# Side-chain replacements in a minibinder for an archaeal 8-oxo-dGTP diphosphatase

The starting design was a 64-residue minibinder with two helices set against the 8-oxo-dGTP diphosphatase of a Candidatus Woesearchaeota archaeon. All structures and binding outcomes here came from computation, not experiment.

Target sequence: MPHRNVSIVIFYTGDGKLLLQDRKGIAKFGEDYDFFGGGIEEGEGPRQAILRELKEELDYVPHDLKFFKRFEFKIDANDSRTEYVFMSKSPKMGSIKVLEGKAAKLFTVQEALKLKLFPHDEDIIREFARAKGFLLQ

Starting binder: MSRTEGMTPRERRRYEAENFFRHSVKDLAAHVAANPGAGIEDEKTRSLLLMLLDAVEQLAKALA

Predicted starting complex, target first:
Amino acid sequence: MPHRNVSIVIFYTGDGKLLLQDRKGIAKFGEDYDFFGGGIEEGEGPRQAILRELKEELDYVPHDLKFFKRFEFKIDANDSRTEYVFMSKSPKMGSIKVLEGKAAKLFTVQEALKLKLFPHDEDIIREFARAKGFLLQ
Amino acid sequence: MSRTEGMTPRERRRYEAENFFRHSVKDLAAHVAANPGAGIEDEKTRSLLLMLLDAVEQLAKALA
């Protein structure tokens, strides 16, 4: 059974918004939005992986990257993932170059939960919002 | 060829747990070495410690 190890980052603002990547045109599961991140490569740790992915996707190095939580997901009978989830304050939109996907956009948690998201992103968002005290409704 | 190709789920879990542990130790050690005055009040130190604690838990489960 194929299994992927991935690192992702939740970019957030002080007023409870999340920065998500527009995936329309490059989606793997029909998702419109997803977190930034990607697969962990051979010999690489989860933190090194997300830092590499952010350089590749945004040409950006966060100064406050913190570990949030590790999740195990089964997407379907043939696809499972370990997701190492990090968090960082969102960069200002003018300070990044989105090199993959259409653009990055900010959403409140409530708006994000209404989006067509990559599988299980809803679960991650809900847990993060509870941990940060962000409004879920 | 992926390191985990052909592994059983149990072998994969152990390999992942060992990798997560090894890198968590390395990341914390590097941060401490570069920041000798940093203690638990430093958010990066706390974050790396939380990562290491989760890695230790996963390694313990994989060895059980």
């Amino acid at each position: 059974m194929p299994h992927r190890n991935v690192s992702i980052v939740i970019f957030y603002t002080g007023d409870g918004k999340l920065l998500l990547q527009d995936r329309k045109g490059i989606a793997k599961f029909g998702e419109d939005y997803d977190f930034f991140g990607g697969g962990i490569e051979e010999g690489e740790g989860p933190r090194q992986a997300i830092l590499r992915e952010l350089k590749e996707e945004l040409d950006y190095v966060p100064h406050d990257l913190k570990f949030f939580k590790r999740f195990e997901f089964k997407i379907d009978a043939n696809d499972s993932r370990t997701e190492y989830v990090f968090m960082s304050k969102s960069p200002k939109m003018g300070s990044i170059k989105v090199l993959e996907g259409k653009a990055a956009k900010l959403f409140t948690v409530q708006e994000a939960l209404k989006l067509k998201l990559f599988p299980h992103d809803e679960d991650i968002i809900r847990e993060f919002a509870r941990a940060k005290g962000f409004l879920l409704q | 060829m992926s390191r985990t190709e052909g592994m059983t789920p149990r072998e994969r879990r152990r390999y992942e747990a060992e990798n997560f542990f090894r890198h968590s130790v390395k990341d914390l050690a590097a941060h401490v070495a570069a920041n000798p005055g940093a203690g638990i009040e430093d958010e990066k130190t706390r974050s790396l410690l939380l990562m290491l604690l989760d890695a230790v838990e996963q390694l313990a489960k994989a060895l059980a």

On helix 1, binder Phe20 rested against target Pro46, Arg70 and Tyr84, while binder His23 lay along target Glu44 and Gly45. Binder Glu16, Asn19 and Asp27 hydrogen-bonded to the target's Asn5, Glu44 backbone and Gln48, respectively. Helix 2 covered a target strand, with binder Glu43 and Ser47 at Lys66, Met51 against Phe67 and Phe86, and Asp54 and Gln58 at Arg70.

Each mutant was compared with the parent sequence, meaning the best design up to that point. Replacements always refer to the binder.

## K44D

Binder Lys44, on helix 2, sat near the like charge of target Arg47. Changing it to aspartate brought a large predicted gain. Asp44 formed a salt bridge with target Lys66, which lost its bridge to binder Glu43. The reversal probably helped by turning repulsion into attraction at a positive patch. K44D entered the parent sequence.

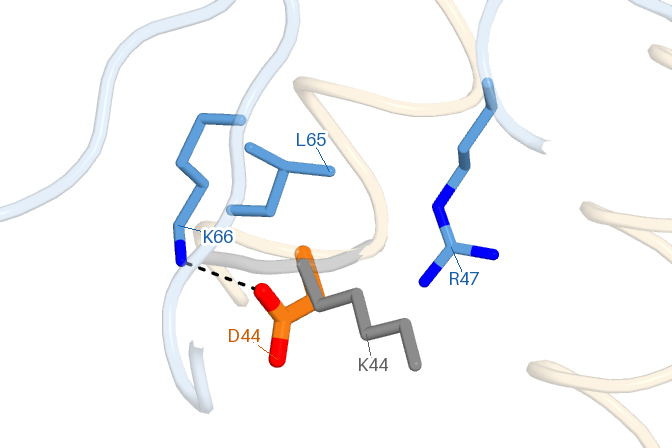
K44D near target Arg47, Leu65 and Lys66, with the old side chain in gray, the new one in orange and target residues in blue. Each close-up shows one of several predicted models, with close polar atoms joined by dashes; only those that persist from model to model count as bonds in the text.

## R12Y and F20S

On helix 1, Arg12 had no consistent target contact, whereas Phe20 nestled among target Asn5, Ile40, Gly45, Pro46 and Tyr84. The double mutant came out far behind in the prediction and could not be placed reliably. Leaving a small polar serine at a largely nonpolar site may have been costly, but the replacements were not separated.

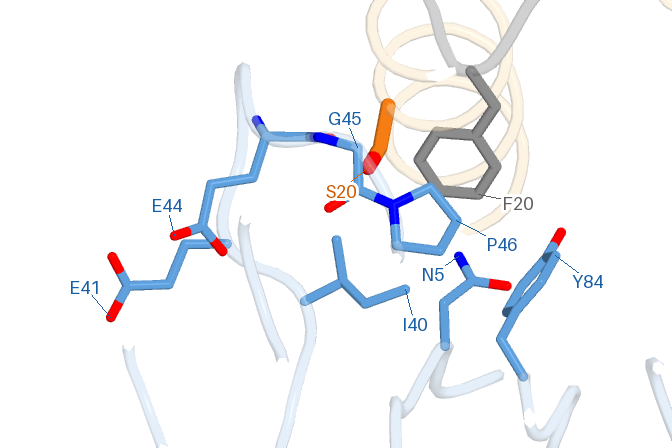
F20S laid onto the parent's pose, with target Asn5, Ile40, Pro46 and Tyr84 among the residues drawn.

## H23N

Binder His23 lay against target Glu44, Gly45 and Gln48, hydrogen-bonding to Gln48 and the Gly43 backbone. With asparagine there, predicted affinity decreased sharply. No dependable binding arrangement emerged, suggesting that a polar amide could not reproduce the ring's combination of flat shape and hydrogen-bond geometry.

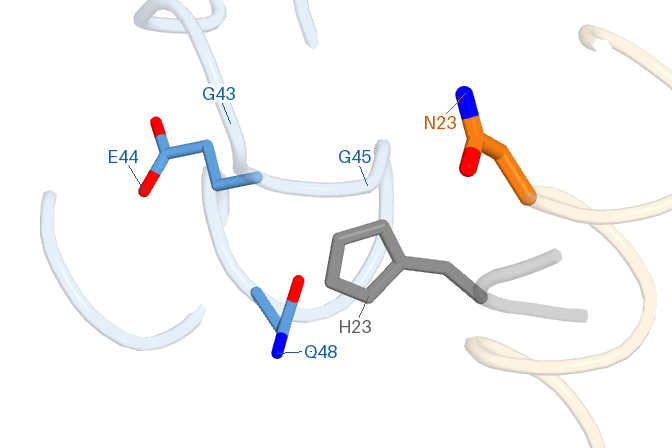
H23N beside target Gly43, Glu44, Gly45 and Gln48.

## H23R and L50V

This mutant put arginine in place of the same histidine on the target's Gly43–Gly45 loop, and valine in place of binder Leu50, which only grazed target Phe67. The result was a large predicted loss, with the binder's position uncertain. Long, flexible arginine may have fitted the loop poorly, although valine, which is less suited to helices than leucine, could also have contributed.

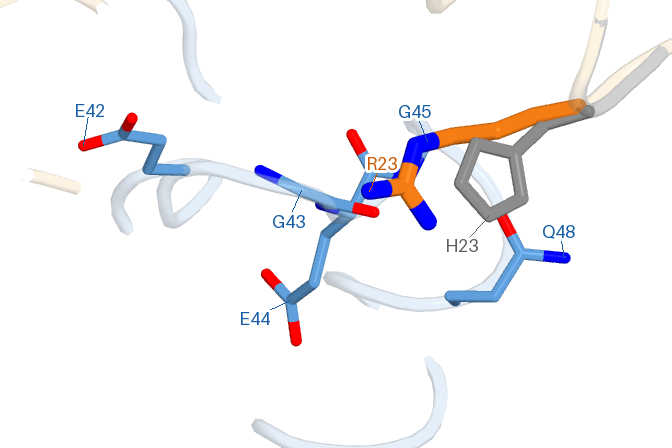
H23R laid onto the parent's pose, near target Glu42 through Gly45 and Gln48.

## F20L

Leucine replaced binder Phe20, the ring touching target Asn5, Ile40, Gly45, Pro46 and Tyr84. Predicted affinity fell steeply. Leu20 retained only Pro46 and Tyr84. Binder Arg12 reached target His3, but binder His23 and Asp27 lost target Gln48, and binder Met51 lost target Arg47. Leucine's particular shape may have disturbed how the neighboring residues sat.

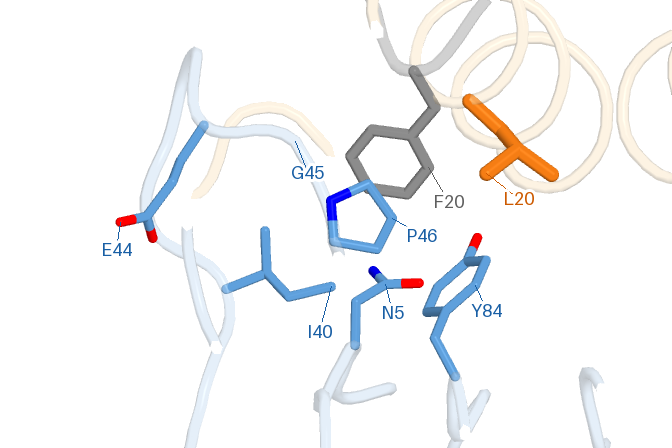
F20L among target Asn5, Ile40, Glu44, Gly45, Pro46 and Tyr84.

## H23Q and D54W

Glutamine replaced binder His23 at the target loop, while tryptophan replaced binder Asp54, the salt-bridge partner of target Arg70. This pair finished far behind the parent sequence in the prediction and yielded no trustworthy pose. Losing either the histidine ring or the charge pairing could explain it.

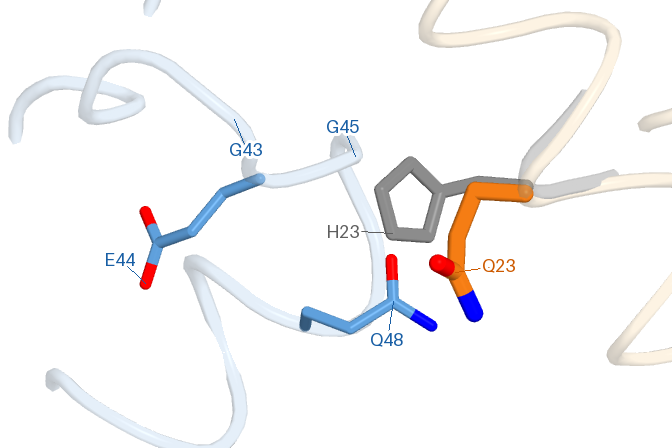
H23Q laid onto the parent's pose, beside target Gly43, Glu44, Gly45 and Gln48.

## E43W

Binder Glu43, on helix 2, leaned against target Lys66. Tryptophan there produced a predicted loss. Trp43 still touched Lys66, so the contacts offered little explanation; a bulky, nonpolar ring may simply have suited this charged spot poorly.

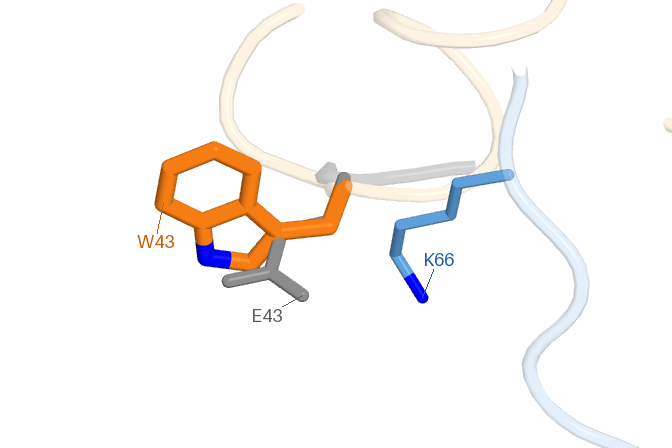
E43W next to target Lys66.

## E16D and S47A

Binder Glu16 hydrogen-bonded to target Asn5, and binder Ser47 touched target Lys66 while bonding to the Phe67 backbone. Shortening both caused a large decrease in predicted affinity and left the complex poorly defined. Alanine lacks a hydroxyl to offer the backbone, but this mutant alone could not show which replacement mattered.

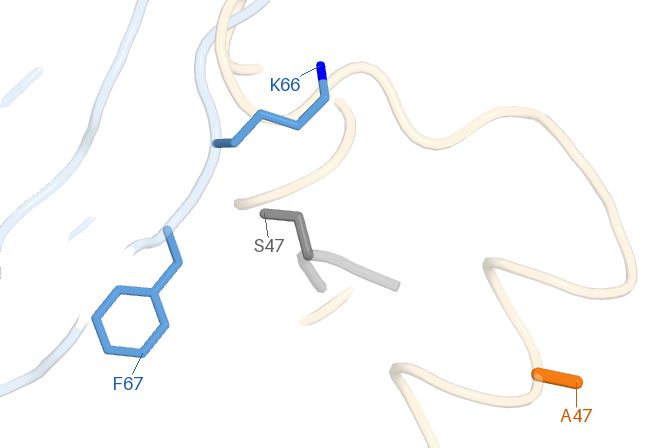
S47A laid onto the parent's pose, by target Lys66 and Phe67.

## D44H

Histidine took the place of binder Asp44, the salt-bridge partner of target Lys66. The mutant came out behind in the prediction. His44 only brushed target Arg47 and Leu65, and the binder shifted: its Phe20 left target Asn5, Ile40 and Gly45, while its Arg3 formed a salt bridge with target Glu42 and its Arg12 bonded to target His3. As with K44D, the likely lesson was that this patch preferred a negative partner.

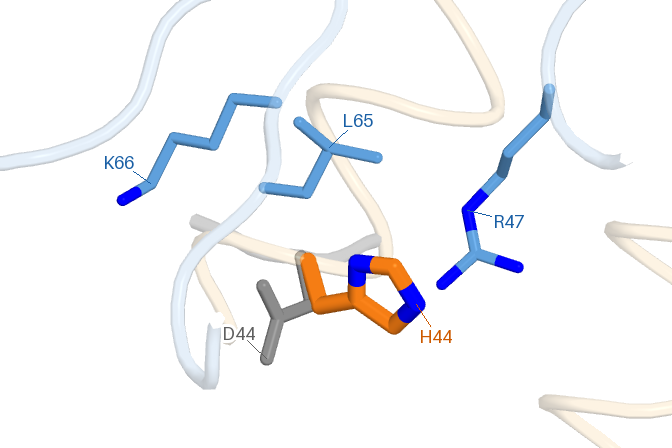
D44H near target Arg47, Leu65 and Lys66.

## S47Y

Binder Ser47, lying against target Lys66 and bonded to the Phe67 backbone, became tyrosine. A large predicted loss followed, and the model found no convincing placement. Tyrosine also has a hydroxyl, but carries it on a bulky ring, probably too far out for a position so close to the target strand.

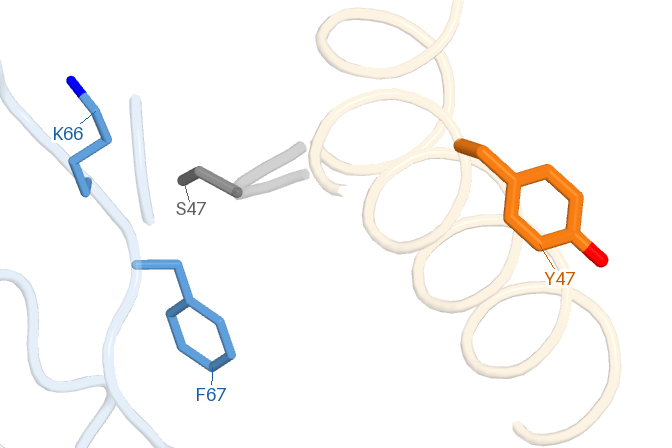
S47Y laid onto the parent's pose, by target Lys66 and Phe67.

## E16D

Here binder Glu16, hydrogen-bonded to target Asn5, was shortened to aspartate on its own. Predicted affinity increased. Asp16 kept the bond, binder Arg3 gained a salt bridge with target Glu42, and binder Arg12 touched target His3. Binder Phe20 traded target Asn5, Ile40 and Gly45 for Arg70.

The shorter side chain may have held Asn5 with less flexibility to give up. The result also pointed to S47A as the likely problem in the earlier pair. E16D joined K44D in the parent sequence.

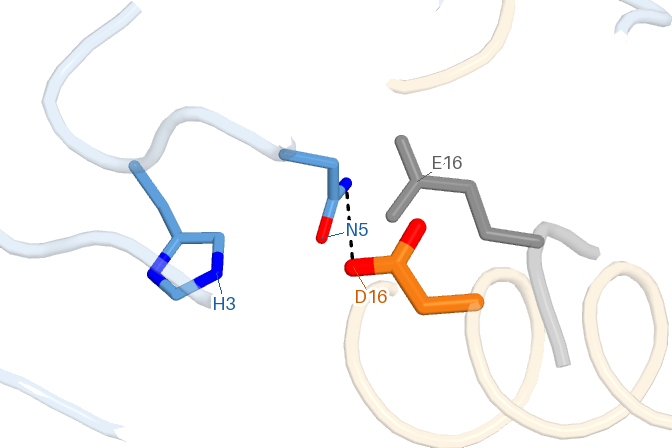
E16D beside target His3 and Asn5.

## D16Q

Binder Asp16, bonded to target Asn5, was next exchanged for the longer, neutral glutamine. This gave a predicted loss, even though Gln16 kept the hydrogen bond and also rested against Asn5. Both glutamate and glutamine had now trailed aspartate, suggesting that a short reach suited the site, though charge may also have mattered.

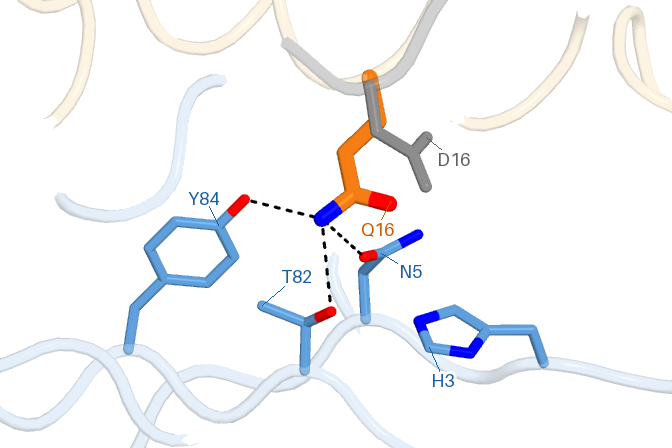
D16Q with target His3, Asn5, Thr82 and Tyr84.

## R3P

Arg3, in the binder's N-terminal loop, touched target Glu42 and formed a salt bridge with it. Proline left predicted affinity essentially unchanged. Pro3 kept the contact without the charge pairing, so that bridge apparently contributed little. The parent sequence retained arginine.

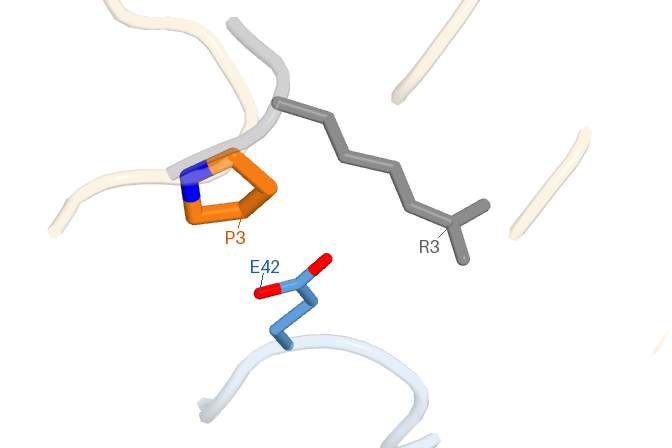
R3P next to target Glu42.

## F20V

Valine replaced binder Phe20, which now rested on target Pro46, Arg70 and Tyr84. The mutant came out about level in the prediction and was not kept. Val20 held Pro46 and Tyr84, and binder Arg12 left target His3. New contacts from binder Met51 to target Pro46 and binder Gln58 to target Tyr84 may have compensated for the smaller side chain.

An aromatic ring was therefore not essential here. The contacts did not fully explain why valine was tolerated when leucine was not, and the two were tried in different parent sequences.

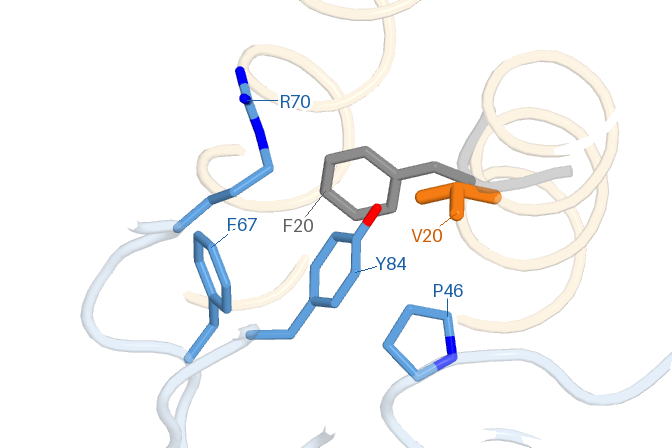
F20V among target Pro46, Phe67, Arg70 and Tyr84.

## M1F and L48V

Binder Met1 and Leu48 made only glancing contact with target Glu42 and Arg47, respectively. Replacing them with phenylalanine and valine lowered predicted affinity greatly, leaving no reliable pose. Such faint contacts did not account for the drop. Valine might have weakened helix 2, but neither replacement was tested alone.

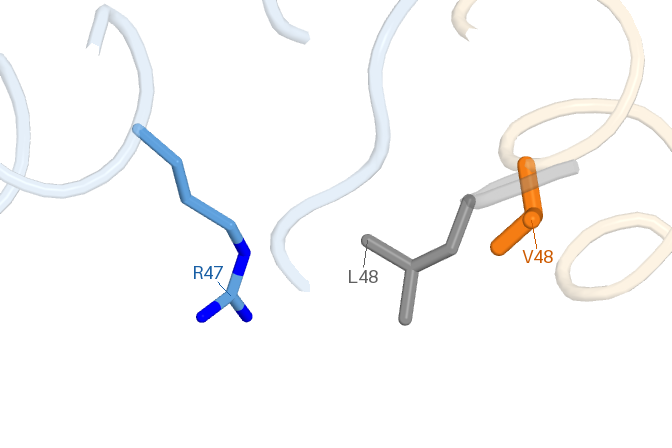
L48V near target Arg47.

## E43R

Binder Glu43, by now only skimming target Lys66, was switched to arginine. There was no appreciable predicted change, and glutamate stayed. Arg43 was just as loosely engaged. Unlike position 44, this position seemed indifferent to the sign of its charge, perhaps because a flexible side chain could turn toward solvent.

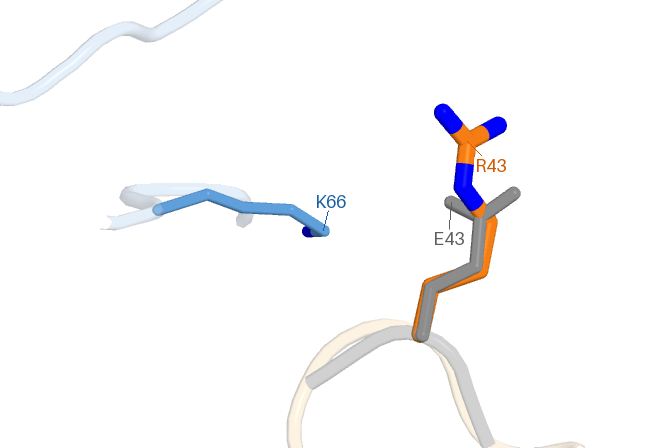
E43R next to target Lys66.

## R3H and L48M

Histidine replaced binder Arg3, salt-bridged to target Glu42, and methionine replaced binder Leu48, at the fringe of target Arg47. Together they came out behind in the prediction. Binder His3 made a backbone hydrogen bond to Glu42, Met48 remained marginal, and binder Glu43 settled against target Lys66. Since R3P had shed the salt bridge harmlessly, its loss was an unlikely explanation, and the cause remained unclear.

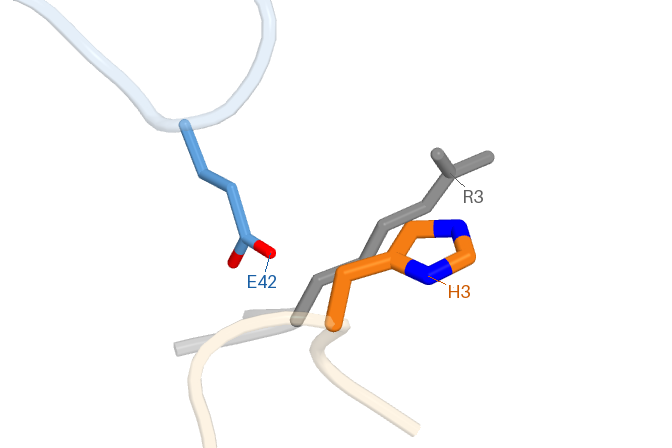
R3H next to target Glu42, with the old binder laid onto the new pose.

## F20Y and L50K

Tyrosine replaced binder Phe20, against target Pro46, Arg70 and Tyr84, and lysine replaced binder Leu50, which had no persistent target contact. The pair delivered a predicted gain. Tyr20 kept the same partners, while Lys50 lay along target Phe67 and hydrogen-bonded to the Phe68 backbone. Binder Arg12 lost target His3.

Lysine's hydrocarbon stem and amino tip plausibly suited an aromatic ring beside an available backbone carbonyl, but the gain could not be assigned to either replacement alone. Both were carried forward.

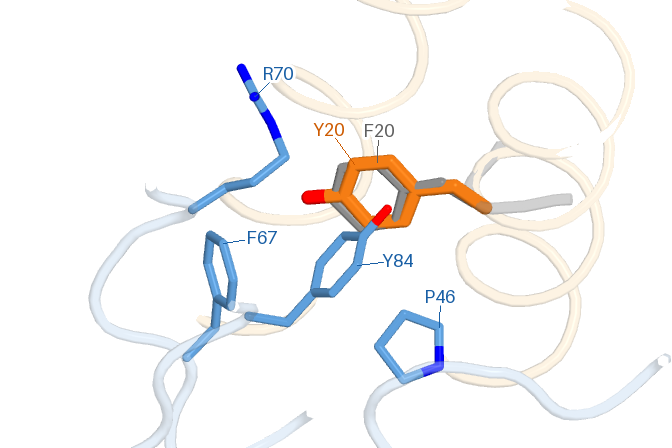
F20Y among target Pro46, Phe67, Arg70 and Tyr84.

## The final design

The best design combined E16D, F20Y, K44D and L50K. It came out far ahead of the start in the prediction, with a confidently modelled interface.

Final binder: MSRTEGMTPRERRRYDAENYFRHSVKDLAAHVAANPGAGIEDEDTRSLLKMLLDAVEQLAKALA

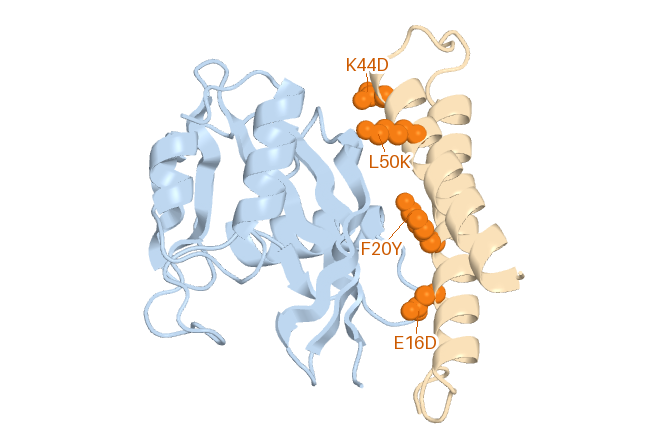
The final complex, with the target in pale blue, the binder in pale orange and side chains that differ from the start as orange spheres.

## What this target wants from a binder

On helix 1, the predictions favor a short acid at position 16 for target Asn5, and histidine at 23 for the target's Gly43–Gly45 loop. Position 20 covers target Pro46 and Tyr84, where tyrosine, phenylalanine and valine were all accommodated.

On helix 2, they favor aspartate at 44 for target Lys66 and a small hydroxyl-bearing serine at 47 for the target's Phe67 backbone. Lysine at 50 reaches the target's Phe68 backbone, though it was tested only together with Tyr20. Binder Asn19, Met51, Asp54 and Gln58 complete the modelled interface, but none was varied alone.

The predictions argue against lysine or histidine at 44, tyrosine or probably alanine at 47, tryptophan at 43, leucine at 20, longer side chains at 16 and any of the tested substitutes for His23. Both mutants that altered Leu48 also fell behind, though each carried another replacement. Charge appears to matter much less at positions 3 and 43 than at 44.